How do you grip a protein surface rich in methionine, leucine and phenylalanine, yet interrupted by histidine and positive charges? The oily side chains offer shape but little direction, while the polar ones need partners if they are covered. That is the problem posed by a helical site on a UBN2 domain-containing protein from flowering plants (Mesangiospermae).

The target sequence: MFNGLNFSDWCEQIQFHLGVMGLDLSLRVEKLATITDTSNDDEKNIHDAWEKSNRLSLMFMRMSVANNIKFALPHTESAKKFMKFVGERSQTTDKSLAGTLMATLTTMKFDGM

The starting design, an 80-residue minibinder with two helices: PPSSSRAEADEKRREILRFLREYREHAEVVLRRRRRRRRDDDDDDDDDDDDDRDDRLERLILFHLPFTERIAQQQLNALQ

This is the structural model for those sequences.
């Protein structure tokens, strides 16, 4: 579960999970041309595989991010962009991690240390 | 609560159920392909060589499926 403090672990687990399950196609290959009436069966199958990879990996990543973080991210239907947005937020969170820890320590002091 | 809030919950439930169905089907396809490759590509399919690594990958897939199903079920429960 991504909570803003463990992006490196989250990212590693997500990439491992998607690689094991064979769902990383949409992260490695950009979406190709839209299916047309002239598309053959191979092109339709590749398109369907990419769409499935994108849909499943995106949903998996959304479920693995805490709601308060997920709602702060830009909306996207791209699994690749979603992972990019989580990484960008992690870089900002890393810079403010010391501030977050200090606030947590201050709260613990008030709880009767 | 507005009816749009109920419509959003129904849509999310539908998305999660669709995800579960497709994820399970995908996992079975991946498992079938790995088992088929082992039967077709191995010499006698009974050696003590690197087949242990392929068995570990299959066990990892079988571990990841229930984990993902549990996360999705928690999301479904939160919508009730």

All structures and binding outcomes here are computed, and none is measured. Each variant is built on the baseline, the best design so far, and compared with it. Replacements are always in the binder.

Do I16A, F19Y and I61G together help binding, hinder it, or neither? In the first helix, I16 touches target M59, and F19 nestles among target L56, M59, F60 and M63. In the second, I61 meets target V20 and M21.

Prediction: They hinder it greatly, and no reliable complex emerges. Trimming two oily side chains and adding a hydroxyl to a third probably weakens the packing, though their shares cannot be separated.

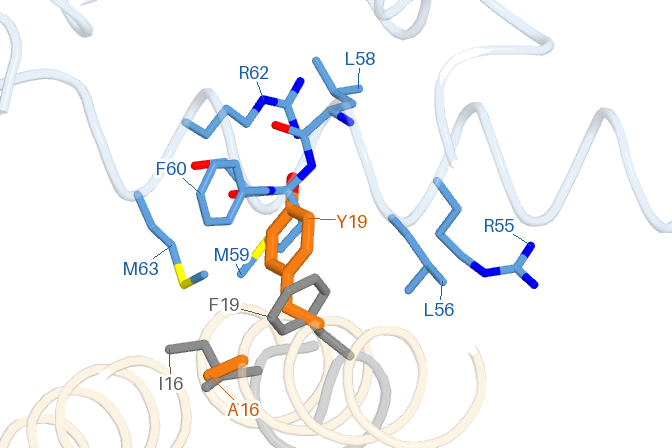
F19Y and I16A overlaid on the earlier pose near target L56, M59, F60 and M63, with old side chains gray, new ones orange and target residues blue. In every panel, a dashed line is a polar contact in that particular model; the text counts only contacts that most of the models share.

Does K12W retain, exceed or fall short of the baseline's binding? K12, in the first helix, has no lasting target contact.

Prediction: It exceeds it. W12 lies against target M59, R62, M63 and K70, and binder E15 gains a salt bridge to R62. The broad ring likely suits both the methionines and the hydrocarbon stems of the charged residues. K12W joins the baseline.

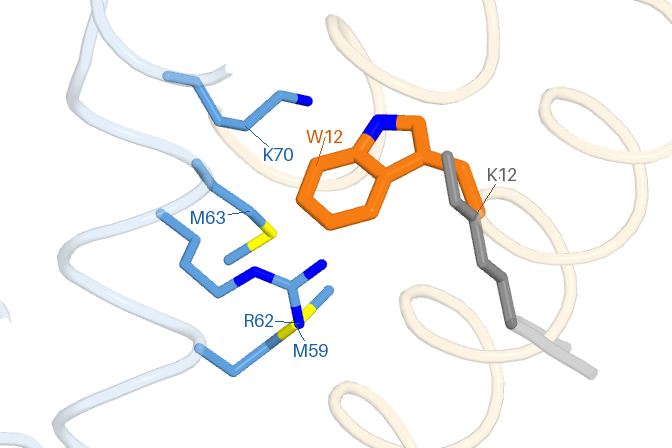
K12W beside target M59, R62, M63 and K70.

Tighter or looser after H64L and Q75N, both in the second helix? H64 touches target F16, H17 and V20, hydrogen-bonding to H17. Q75 rests on target M63 and hydrogen-bonds to its backbone.

Prediction: Tighter. L64 gives up the hydrogen bond and sits against target H17, V20 and M21, while N75 keeps glutamine's contacts. Leucine may suit this oily patch better, but neither replacement is tested alone. Both carry forward.

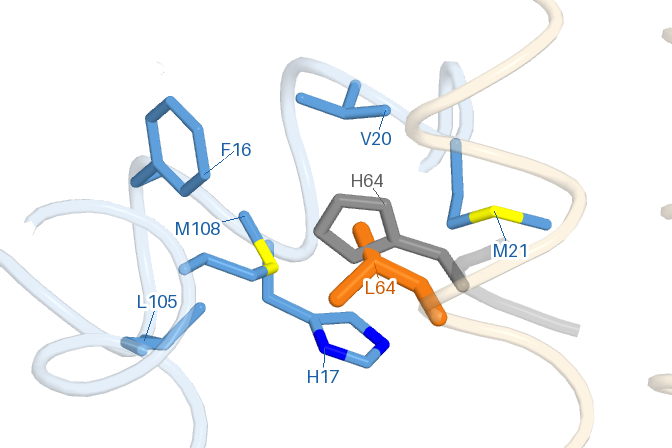
H64L among target F16, H17, V20 and M21.

Is a variant with Y23R, L64R and A72I worse than the baseline? Y23, in the first helix, hydrogen-bonds to target H17 and touches M21 and L23. L64 covers target H17, V20 and M21, and A72 meets target M63.

Prediction: Yes, far worse, with no dependable binding arrangement. Two arginines would bring charge onto largely nonpolar surface, and isoleucine might crowd M63.

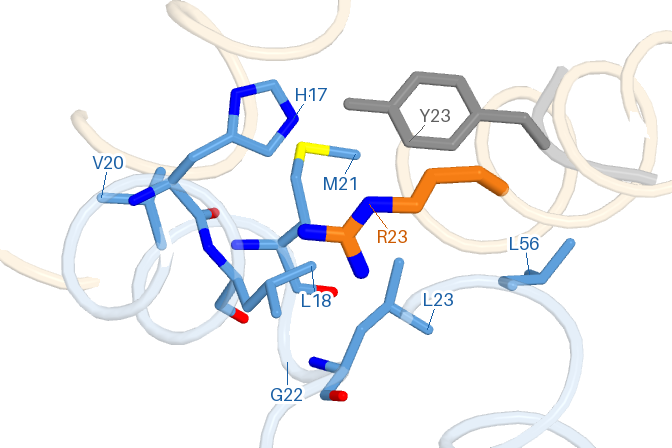
Y23R overlaid on the earlier pose near target H17, M21 and L23.

What is the verdict on S4L, I61V and F63Q? S4, in the opening loop, has no steady partner. In the second helix, I61 touches target M21 and F63 touches target M108.

Prediction: A help. L4 reaches target F71, V61 still meets M21, and Q63 only grazes M108 and F110. Binder W12 also gains F71, and binder N75 hydrogen-bonds to target K70, although binder I71 loses target F60. Covering F71 is a plausible source of the gain, but the credit belongs to the trio, and all three enter the baseline.

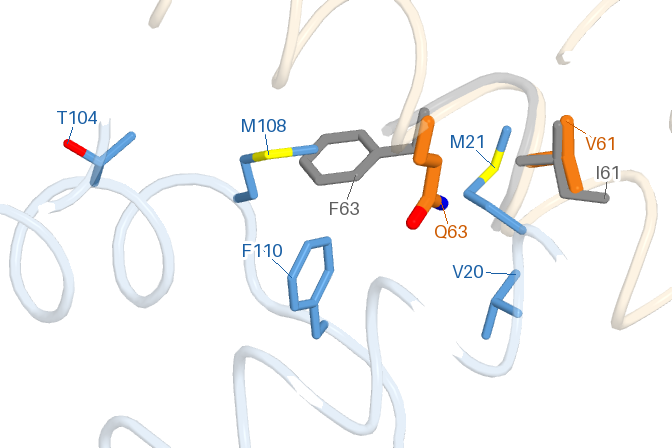
F63Q and I61V near target V20, M21, M108 and F110.

How does H26L measure up against the baseline? H26, in the first helix, touches target L23 and K52 and hydrogen-bonds to both K52 and the backbone of target M21.

Prediction: It falls far short. L26 packs against M21 and L23 but makes neither hydrogen bond. Those directional links apparently matter more here than oily contact.

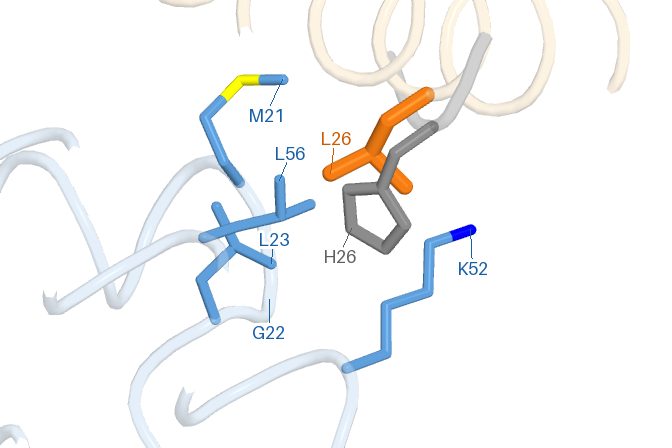
H26L beside target M21, L23 and K52.

Do R18Y and Q63F tighten or loosen binding? R18, in the first helix, sits near the like charge of target R55, and Q63 brushes target M108 and F110.

Prediction: They loosen it greatly, and the model cannot place the binder with confidence. Earlier baselines carried F63, which casts some suspicion on the tyrosine, but the contacts offer no explanation.

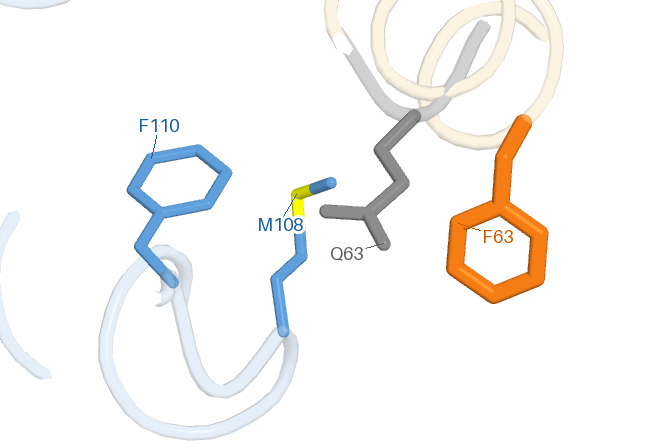
Q63F overlaid on the earlier pose near target M108 and F110.

Do V30R, D45G and D51V leave the binder worse off? V30, in the first helix, skims target M21. D45 in the connecting loop and D51 in the second helix have no steady target contacts.

Prediction: Yes, by a wide margin, with no trustworthy complex. Charge beside M21 may be unwelcome, or the lost aspartates may matter to the binder's own structure.

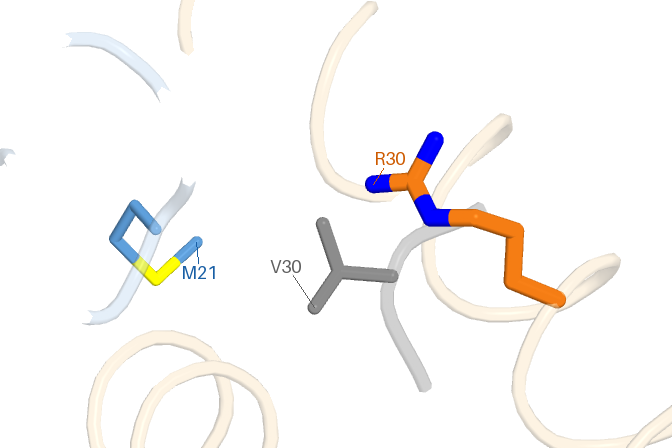
V30R overlaid on the earlier pose near target M21.

Is E22R a help, a hindrance or neither? E22, in the first helix, forms a salt bridge with target R55.

Prediction: A major hindrance, leaving the binder's placement uncertain. This lone replacement reverses the charge, presumably turning attraction to R55 into repulsion.

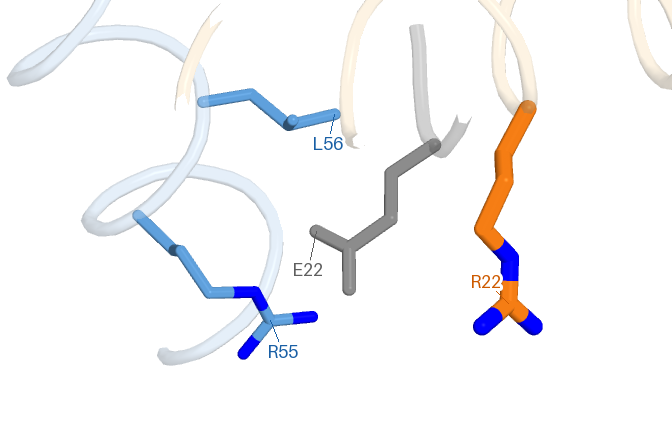
E22R overlaid on the earlier pose near target R55 and L56.

Where do D46L, D51V and L57T land relative to the baseline? Loop residue D46 and second-helix D51 lack steady partners, and nearby L57 just reaches target M113.

Prediction: Far below it, without a convincing complex. Such sparse contacts do not explain the loss. Valine and threonine favor helices less than leucine does, so the second helix may suffer.

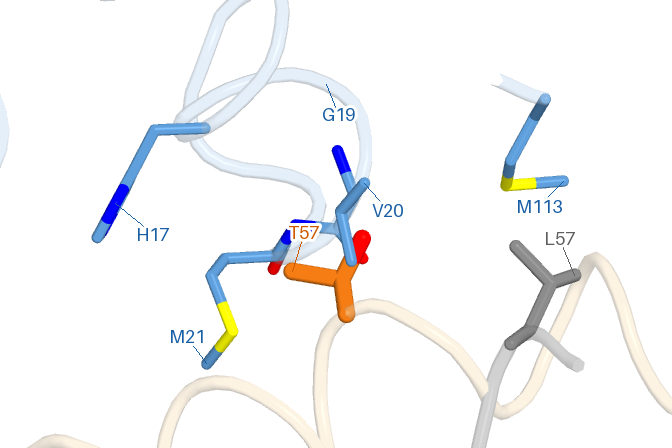
L57T overlaid on the earlier pose near target V20, M21 and M113.

Tighter or looser with R18A and R38V? R18 lies close to the positive target R55, while R38, in the loop, holds no steady target contact.

Prediction: Neither, really. Neither new residue engages the target, though binder E22 picks up target L56. The repulsion at position 18 seems to cost little. The baseline stays as it is.

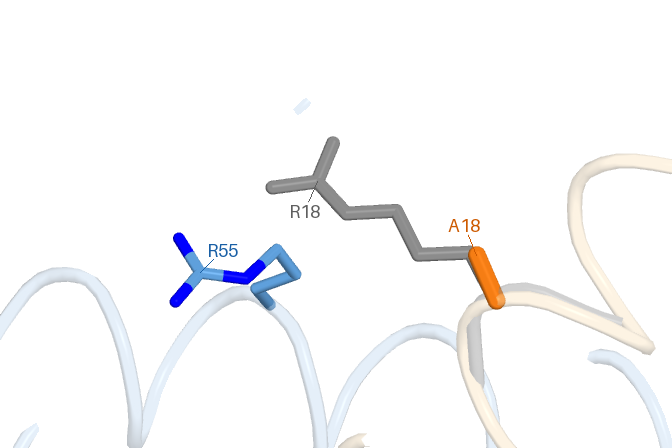
R18A near target R55.

Is binding worse with E15Q and F67Y? E15 touches target M59 and pairs with R62. F67, in the second helix, lies against target T104, L105 and M108.

Prediction: Yes, much worse, and no clear binding mode appears. Glutamine removes the salt bridge's negative charge, and tyrosine brings a hydroxyl to a mostly oily patch. Either could be responsible.

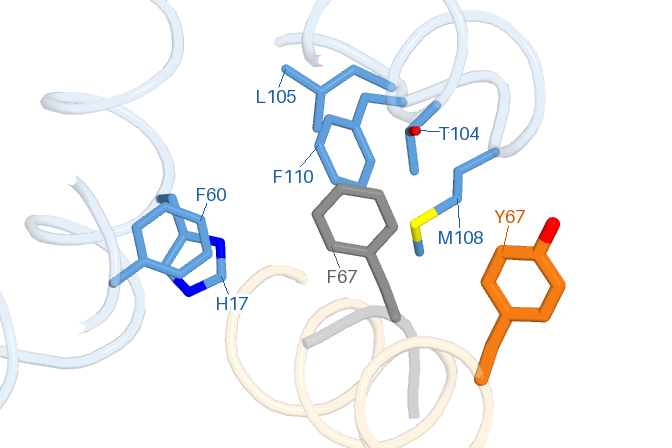
F67Y overlaid on the earlier pose near target T104, L105 and M108.

What do A9K, V30R and D43E do for binding? A9 in the first helix and D43 in the loop have no regular target partners, and V30 lightly touches target M21.

Prediction: They hinder it severely, and the complex is unresolved. Both variants containing V30R fare badly, which implicates an arginine near M21 without proving the case.

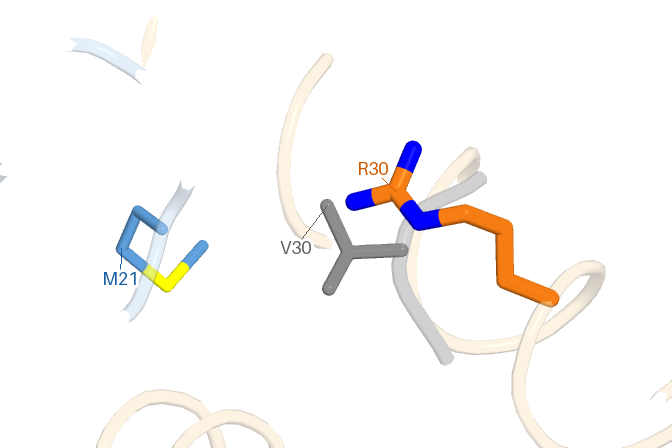
V30R overlaid on the earlier pose beside target M21.

Do W12Q, E15W and Q63V match, exceed or trail the baseline? W12 spans target M59, R62, K70 and F71. E15 touches M59 and pairs with R62, while Q63 grazes target M108 and F110.

Prediction: They trail it. Q12 only brushes R62, W15 meets M59 without a salt bridge, and V63 has no steady contact. A tryptophan one turn along the helix apparently cannot make up for what is lost.

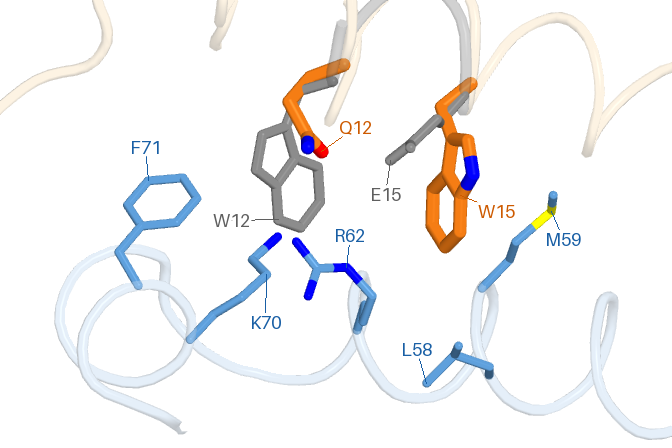
W12Q and E15W near target M59, R62, K70 and F71.

Tighter or looser after F19Y alone? F19 sits among target L56, M59, F60 and M63.

Prediction: Much looser, with no credible docking arrangement. The only addition is a hydroxyl, so this nonpolar pocket probably lacks room or a hydrogen-bond partner for it.

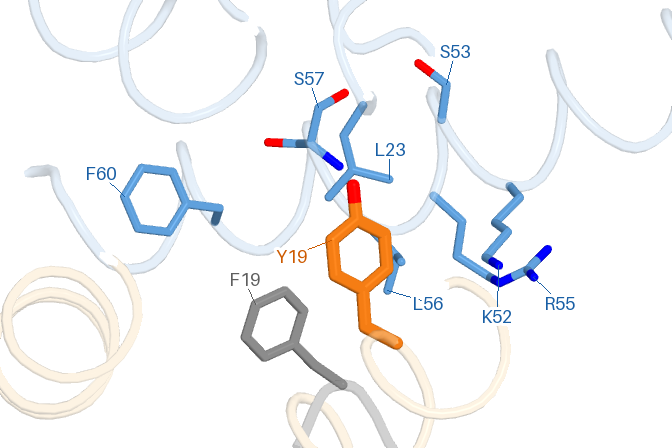
F19Y overlaid on the earlier pose near target L56, S57 and F60.

Is R18E with F19Y worse than the baseline? R18 neighbors target R55, and F19 occupies the pocket lined by target L56, M59, F60 and M63.

Prediction: Yes, far worse, again without a reliable complex. Glutamate could in principle attract R55, but it does not rescue the tyrosine, and its own effect remains unknown.

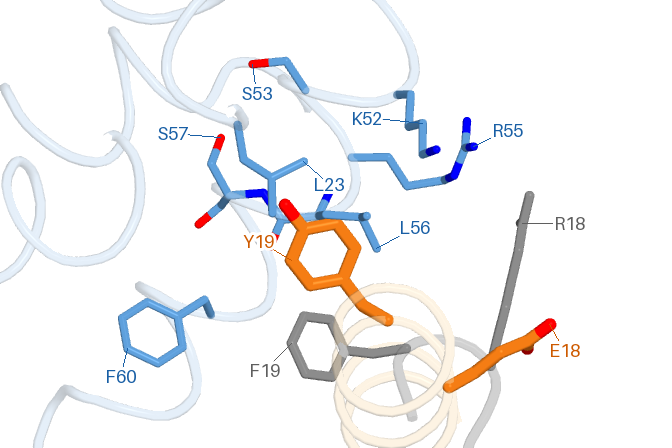
F19Y and R18E overlaid on the earlier pose near target R55, L56 and F60.

The best design carries S4L, K12W, I61V, F63Q, H64L and Q75N. It is predicted to bind far better than the start, with a confidently modelled interface.

Its sequence: PPSLSRAEADEWRREILRFLREYREHAEVVLRRRRRRRRDDDDDDDDDDDDDRDDRLERLVLQLLPFTERIAQQNLNALQ

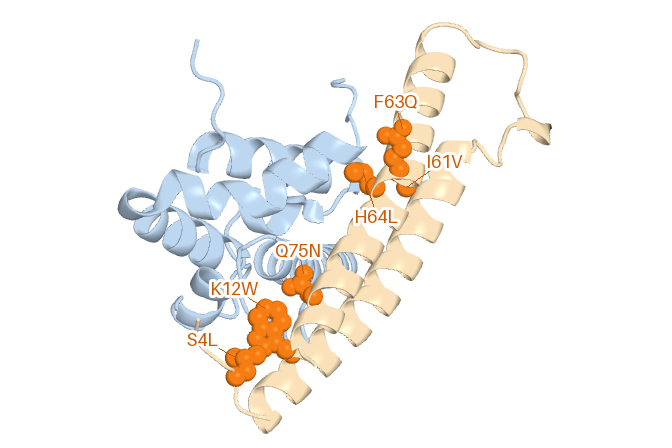
The final complex, with the target pale blue, the binder pale orange and side chains that differ from the start as orange spheres.

For this target, the predictions favor broad nonpolar packing held by well-placed polar links. Single replacements give the clearest lessons: tryptophan at binder position 12 across target M59, R62, K70 and F71, phenylalanine at 19 in the pocket by target L56 and F60, glutamate at 22 facing target R55, and histidine at 26 bonding to target K52 and the M21 backbone.

With less direct support, they favor oily binder residues L4 on target F71, V61 and L64 on target M21, and F67 on target L105 and M108. The modelled interface also pairs binder E15 with target R62, binder Y23 and T68 with target H17, and binder N75 with target K70 and the M63 backbone.

The replacements they disfavor are tyrosine at 19, arginine at 22 and leucine at 26. More tentatively, they argue against arginines near target M21 and against assuming that binder residues away from the interface are free to change.